# Minibinder mutations at the interface with a MerR family regulator

The target is a MerR family transcriptional regulator from Bacteroidota, possibly one domain of the protein.

Target sequence: MSENQLITIEQICTNYGVPNSFIDSLREYELIEIITTSNVQCVHHDEVVHIEKMMRMYYDLNINMEGLDVVRRLLHQVETLQNEVNKLNNRLKNFEAI

Starting minibinder: MSAMDEIAQLIKNLIDYLKEAAGGKSDEKILDFVADLIVEIVAGGGISEELANELAEAVAELLSPEDAEIFLKEYEKYLKKYN

Structure prediction before any mutation:
């Protein structure tokens, strides 16, 4: 795994001004995947967008960790259906081009 | 119910859940957050602006007139940022 794609938990906490306990809670609820390399805890850079959304819900909207898990599941359903719509629309465009 | 209507209903359910979970008068912040999510999915997923506008209108039809006005205003704001 490329280290260029990893961001340390320390960097996230410093950059966003959140305590390590917030990240620990996300991990406890399995809302993020933590990768340990050379005894340093990291996340893949793609997770940063998800962490940012969870921070907004937790600190700005006062949604607790159980609520973040519910929202995550609902968002996954939205994304799945949107992906299927995209696939169907692309297939229809290709068919009509014939 | 069309696939677009199903997606809009899921987003409506998300808005309703967030309002309940937030326990109060965070409604405008919730509509702002959800509008941003929709635009982000569009930008990241390659959905056309036309399909995105259809989705936003379908969601707005499920909201109260007051919430629909706020939601569409925030949607247009975020859409301009990505264009």
């Amino acid at each position: 795994m490329s280290e260029n794609q990893l961001i340390t938990i320390e960097q996230i906490c410093t950059n966003y001004g959140v305590p390590n306990s917030f990240i620990d809670s996300l991990r406890e609820y399995e809302l993020i995947e933590i990768i340990t390399t050379s005894n340093v805890q990291c996340v893949h850079h793609d997770e940063v967008v998800h962490i940012e959304k969870m921070m907004r819900m937790y600190y700005d909207l006062n949604i607790n960790m159980e609520g973040l898990d519910v929202v995550r599941r609902l968002l996954h359903q939205v994304e799945t259906l949107q992906n299927e719509v995209n696939k169907l629309n692309n297939r229809l465009k290709n068919f009509e081009a014939i | 119910m069309s696939a677009m209507d199903e997606i809009a209903q899921l987003i409506k359910n998300l808005i309703d859940y967030l309002k309940e979970a937030a326990g109060g008068k965070s409604d405008e912040k919730i509509l702002d957050f959800v509008a941003d999510l929709i635009v982000e999915i569009v930008a990241g997923g390659g959905i056309s602006e036309e399909l995105a506008n259809e989705l936003a209108e379908a969601v707005a039809e499920l909201l109260s007139p007051e919430d629909a006005e706020i939601f569409l205003k925030e949607y247009e704001k975020y859409l301009k940022k990505y264009n």

All structures and binding changes described here are computational predictions, not measurements.

## Contacts from the first two helices

Judged against the starting design, L14A with L37D confers greatly diminished predicted binding. Originally, Leu14 in binder helix 1 rests against target Val71 and Leu74, and Leu37 in helix 2 against target Lys53 and Leu75. The candidate cannot be placed reliably on the target. Alanine removes nonpolar bulk and aspartate brings charge to a partly greasy site, so either could be responsible.

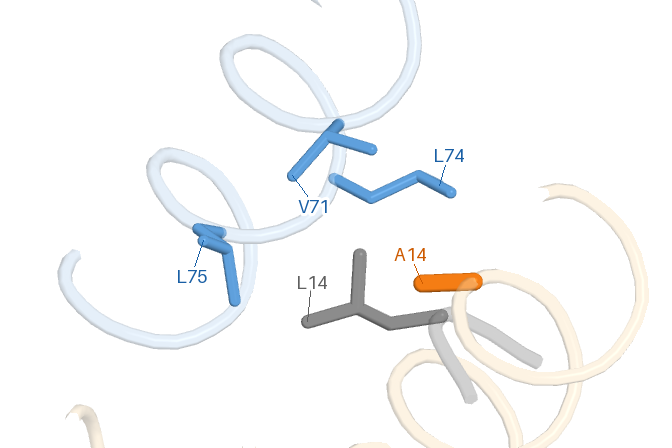
L14A is shown with target Val71, Leu74 and Leu75, with the old side chain gray, the new one orange and target residues blue. Here and below, any dashes link polar atoms that lie close in one sampled model; the description keeps to bonds found in a majority of the models.

In the next candidate, L37V and E40D render the binder far stickier in the model, and this becomes the current lead. Both helix 2 residues shorten but keep their partners: Val37 meets target Lys53 and Leu75, and Asp40 retains the salt bridge to Lys53. Binder Ile41 also gains contact with target Glu79. Shorter side chains may let the helix seat more snugly, though neither mutation is tested alone.

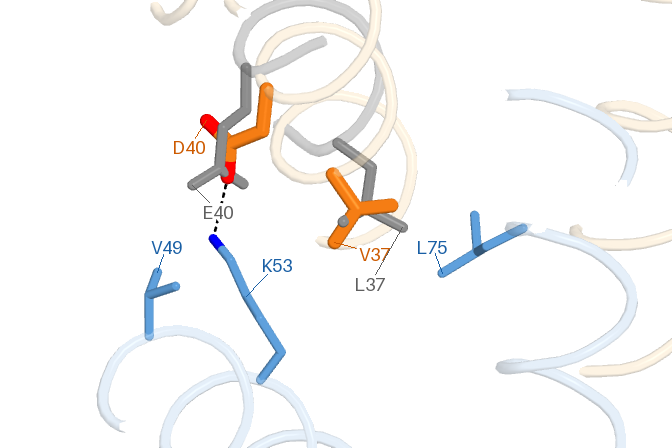
L37V and E40D are shown with target Val49, Lys53 and Leu75.

Where D36E and V42L are made in helix 2, predicted affinity falls sharply below that of the lead. Binder Asp36 bridges to target Lys53 and Arg56, whereas the longer glutamate pairs only with Arg56. Leu42 touches target Gln82 as valine did, and binder Glu6 gains contact with target Leu81. The lost bridge suggests that reach matters as well as charge, but the bulkier leucine may contribute.

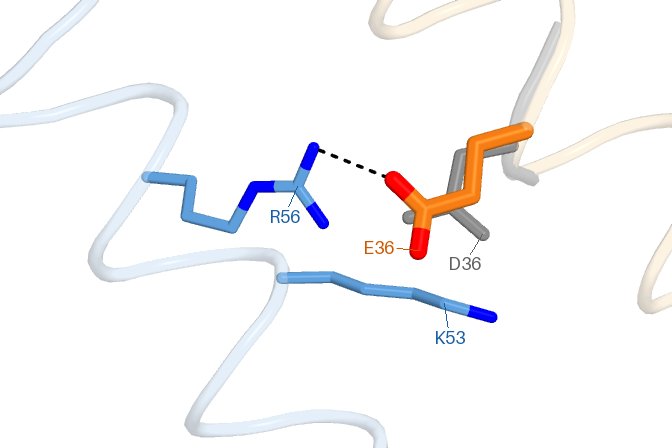
D36E is shown with target Lys53 and Arg56.

## Helix 1 and its partner positions

Against the current lead, Y17F with I47R confers diminished predicted binding. Binder Phe17 keeps tyrosine's contacts with target Gly67, Val70 and Val71, and Arg47, in a binder loop, keeps isoleucine's with target Gln82 and Asn86. Binder Asp40 adds packing against target Lys53, but Leu14 and Leu18 lose hold of target Leu75 and Val71, respectively. A small shift of helix 1 may explain the decline, since the mutated sites themselves reveal little.

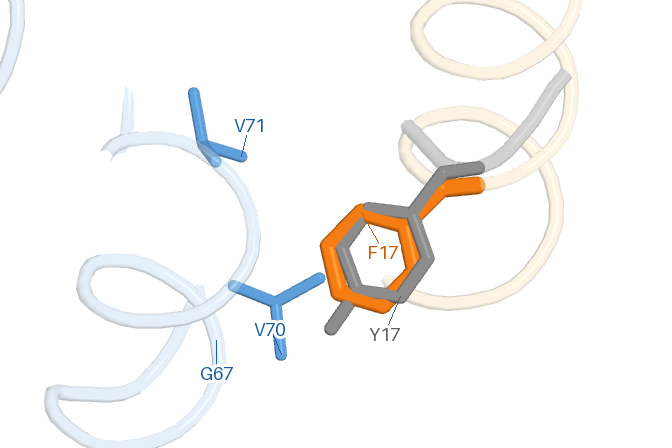
Y17F is shown with target Gly67, Val70 and Val71.

Y17S and I30Y together render the binder much less sticky in the model, and no dependable bound structure emerges. Serine is probably too small to cover target Gly67, Val70 and Val71 as the tyrosine ring does. In helix 2, a large ring replaces the isoleucine lying against target Leu61 and could crowd that contact.

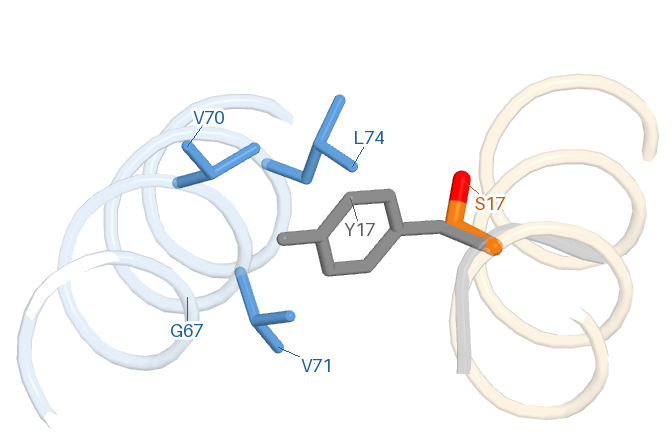
Y17S is shown with target Gly67, Val70, Val71 and Leu74.

With L14K and I47H, predicted affinity drops steeply, and the binder's placement becomes uncertain. In the lead, Leu14 nestles among target Val71, Leu74 and Leu75, which offer nothing to offset a buried lysine charge. Histidine also brings a polar ring to the loop position facing target Gln82 and Asn86, so the cost cannot be assigned to lysine alone.

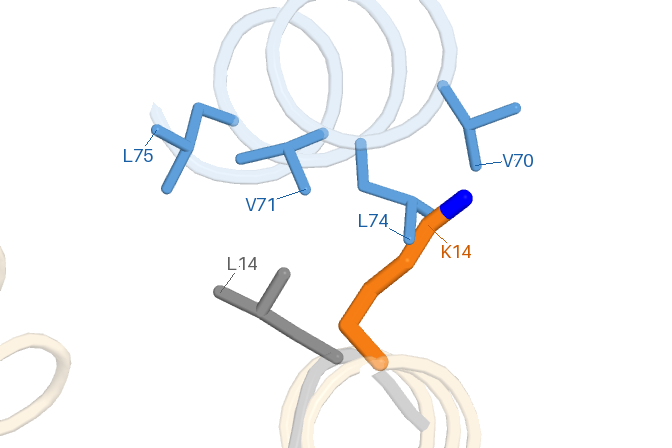
L14K is shown with target Val70, Val71, Leu74 and Leu75, with the variant laid onto the earlier design's pose.

Relative to the lead, L10F with L14F confers much weaker predicted binding, without a trustworthy model of the complex. These binder leucines lie a helical turn apart, Leu10 against target Gln77 and Val78, and Leu14 against Val71, Leu74 and Leu75. Phenylalanine remains hydrophobic, but its broad, rigid ring may not fit where leucine does.

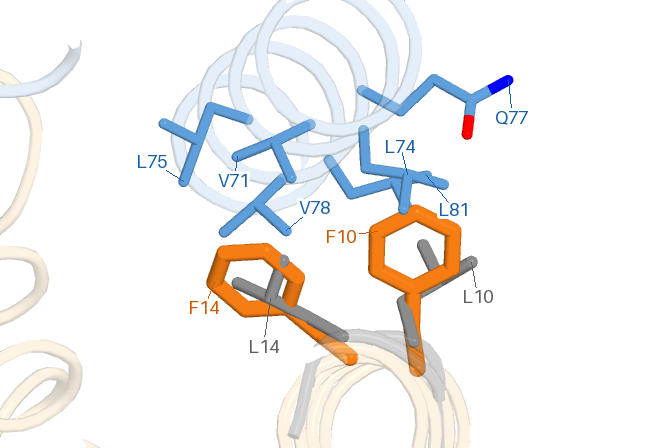
L10F and L14F are shown with target Val71, Leu74, Leu75, Gln77, Val78 and Leu81.

Pairing L14F with D36H is expected to leave the binder far less sticky, and its position is again unresolved. Histidine, mostly neutral, is a poor substitute for the aspartate that pairs with target Lys53 and Arg56. Phe14 may also crowd target Val71, Leu74 and Leu75. Small, charged and aromatic replacements for binder Leu14 all accompany large predicted losses, suggesting a selective site, although each comes with another mutation.

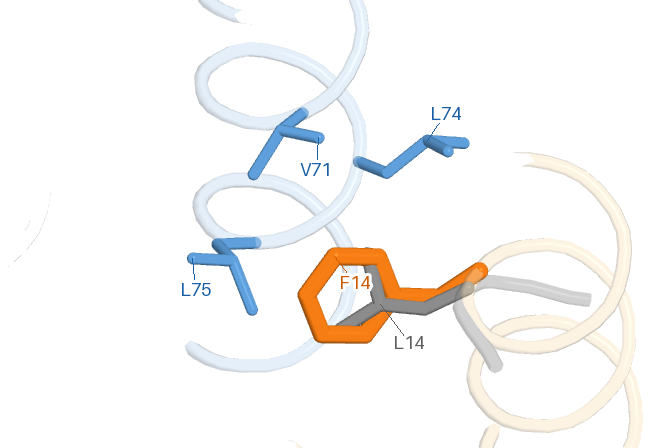
L14F is shown with target Val71, Leu74 and Leu75.

## The surface around target Lys53 and Arg56

Where D32L and D40Y are made, modelled affinity plunges and no convincing complex forms. In the lead, binder Asp32 makes a salt bridge with target Arg56, and Asp40 with Lys53. Neither leucine nor tyrosine supplies that negative charge, so helix 2 probably loses much of its attraction to this basic patch.

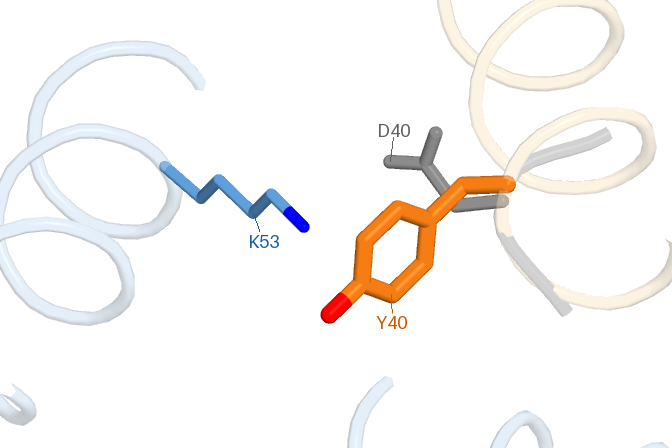
D40Y is shown with target Lys53.

Compared with the lead, L10N with F33L confers sharply reduced predicted binding. Binder Phe33 spans target Lys53, Arg56, Met57 and Leu61, while the smaller leucine reaches only Arg56 and Met57. Polar Asn10 merely grazes target Gln77, Val78 and Leu81, giving up leucine's firmer contact with the first two. Binder Glu6, Ile11 and Tyr17 gain contacts with target Leu81, Val78 and Leu74, respectively, but these apparently do not compensate.

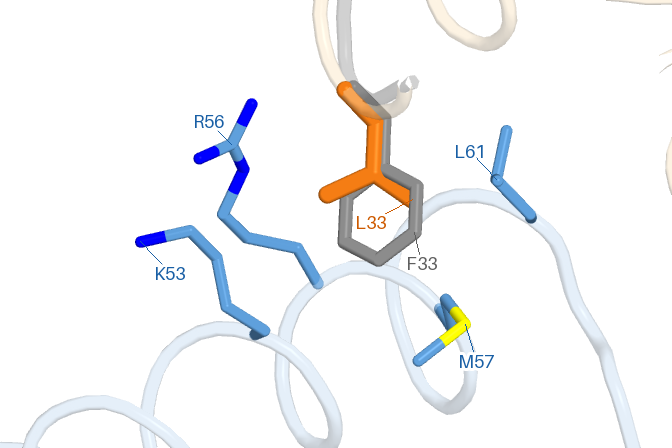
F33L is shown with target Lys53, Arg56, Met57 and Leu61.

Y17W and F33H render the binder far less sticky in the prediction, with no reliable binding orientation. Both retain rings, but tryptophan may be too large for the surface at target Gly67, Val70 and Val71. Histidine is smaller and more polar than phenylalanine, and is probably less suited to target Met57, Leu61 and the aliphatic stems of Lys53 and Arg56.

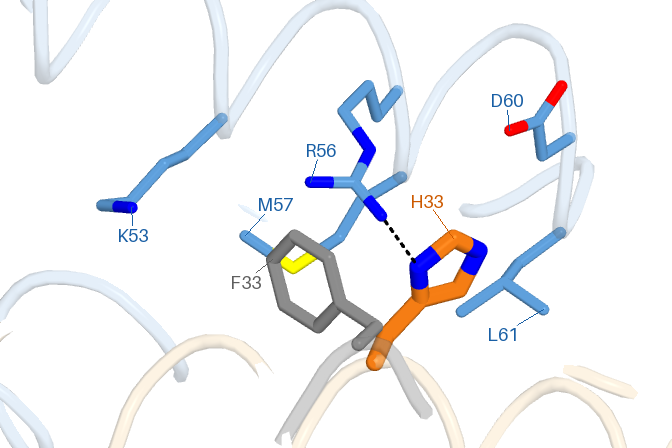
F33H is shown with target Lys53, Arg56, Met57, Asp60 and Leu61.

## The target helix around Val78 and Glu79

With A21L and I41D, predicted affinity falls a long way. In binder helix 1, Ala21 only brushes target Asn62 and Ile63, whereas leucine settles against Ile63 and Gly67. In helix 2, Ile41 lies against target Leu75 and Glu79; aspartate instead touches Gln82 and puts a negative charge close to Glu79, a likely source of repulsion.

Other contacts rearrange as well. Binder Leu10 loses target Gln77 and Val78, and Tyr17 loses Gly67, while binder Ile7, Ile11 and Leu55 gain target Val85, Val78 and Gln82, respectively.

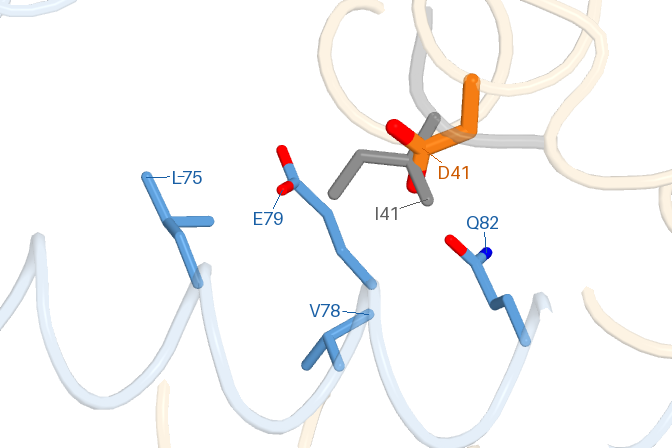
I41D is shown with target Leu75, Val78, Glu79 and Gln82.

Judged against the lead, I38V with I41V confers diminished predicted binding. Each mutation trims a methyl group from helix 2. Binder Ile38 lightly touches target Leu75 and Val78, but valine has no persistent partner. Val41 only skims target Val78, Glu79 and Gln82, without isoleucine's close fit against Leu75 and Glu79. This part of the helix appears to need the longer reach.

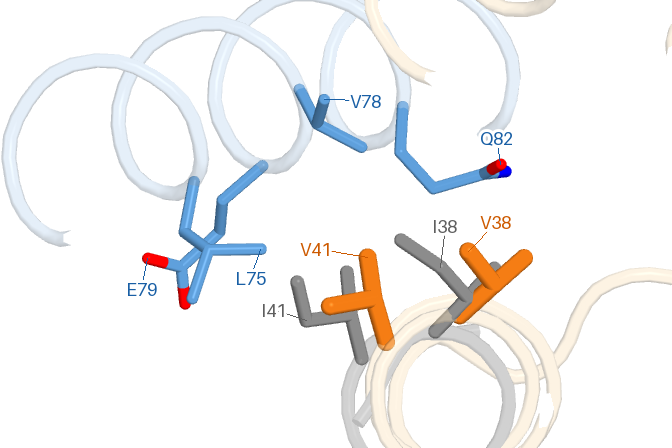
I41V and I38V are shown with target Leu75, Val78, Glu79 and Gln82.

## Along the length of helix 1

A3L and E6I render the binder stickier in the model, and both join L37V and E40D in the current lead. Near the start of binder helix 1, Ala3 makes only glancing contact with target Val85, whereas leucine lies against Glu84 and Val85. Ile6, like the glutamate before it, just brushes target Leu81. The added packing at position 3 is a plausible explanation, though removing a charge beside Leu81 may also help.

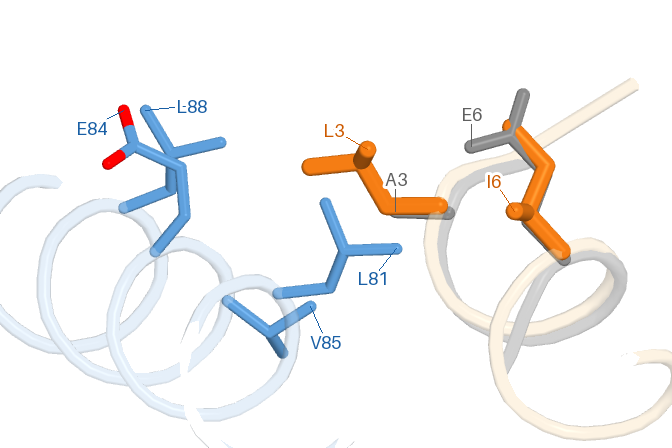
A3L and E6I are shown with target Leu81, Glu84, Val85 and Leu88.

Where L10M and L18F are made, predicted affinity slips below that of the new lead. Binder Met10 adds target Leu74 and Leu81 to Gln77 and Val78, and Phe18 adds target Met57 and Leu61 to Ile63 and Val71. Binder Ile47 also picks up target Asn86. However, binder Leu14 loses target Leu75, and Tyr17 loses Gly67 and Val70. The new side chains may extend their reach at the expense of their neighbors' fit.

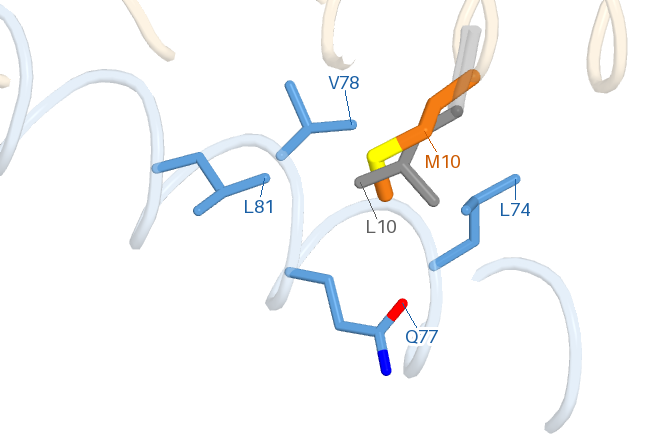
L10M is shown with target Leu74, Gln77, Val78 and Leu81.

Against the current lead, Y17V with K29A confers greatly diminished predicted binding. Binder Val17 retains target Val70 but loses Gly67 and Val71. Ala29, in helix 2, is as marginal a partner for target Leu61 as lysine was. Binder Ala21 gains target Ile63, while Lys25 meets target Leu61 and hydrogen bonds to the Asp60 backbone. These additions apparently cannot replace the coverage of the tyrosine ring.

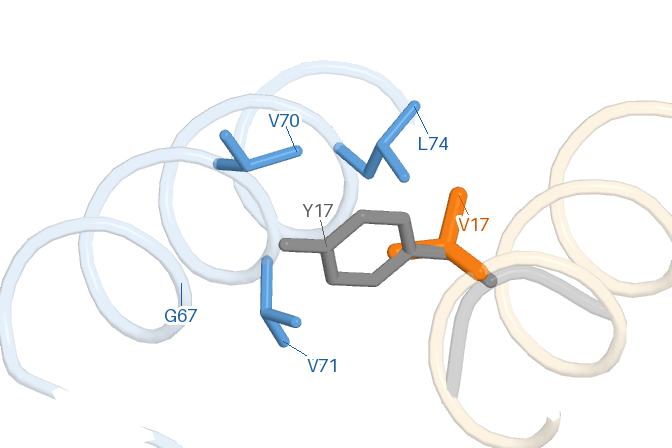
Y17V is shown with target Gly67, Val70, Val71 and Leu74.

## The resulting interface

The best design carries A3L, E6I, L37V and E40D. It is predicted to bind far better than the starting design, and its interface is modelled with confidence.

Final minibinder: MSLMDIIAQLIKNLIDYLKEAAGGKSDEKILDFVADVIVDIVAGGGISEELANELAEAVAELLSPEDAEIFLKEYEKYLKKYN

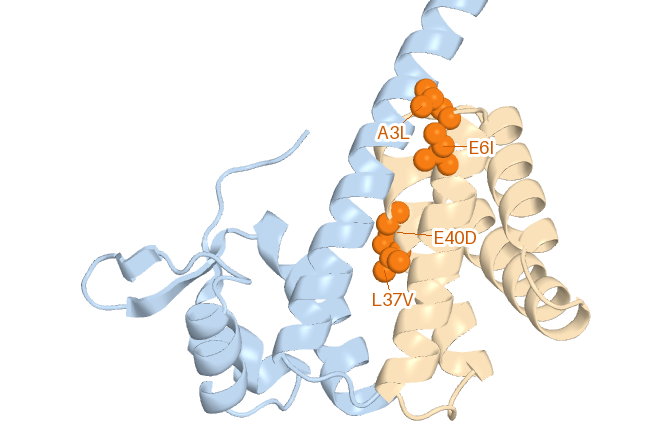
The whole final complex is shown with the target pale blue, the binder pale orange and side chains that differ from the start as orange spheres.

The predictions favor a closely fitted hydrophobic stripe along binder helix 1. Leu3, Ile7, Leu10, Ile11, Leu14 and Leu18 follow the target from Val85 back to Ile63, and Tyr17 covers target Gly67, Val70 and Val71. Leucine appears best suited to positions 10 and 14, and tyrosine to 17, although all mutations were assessed in pairs.

On binder helix 2, they favor aspartates at 32, 36 and 40 facing target Lys53 and Arg56. Alongside these sit Ile30 against target Leu61, a broad nonpolar Phe33 over Met57 and Leu61, a compact Val37 by Leu75, and isoleucines at 38 and 41. Further along, binder Val42 and Ile47 meet target Gln82, Leu51 meets target Asn89, and the Gly45 backbone hydrogen bonds to target Asn86.

The models argue against charged or polar replacements in the hydrophobic core of the interface, an acid beside target Glu79, and neutralizing or lengthening the helix 2 aspartates. They also disfavor shrinking the aromatic residues and adding bulk where the fit is already close.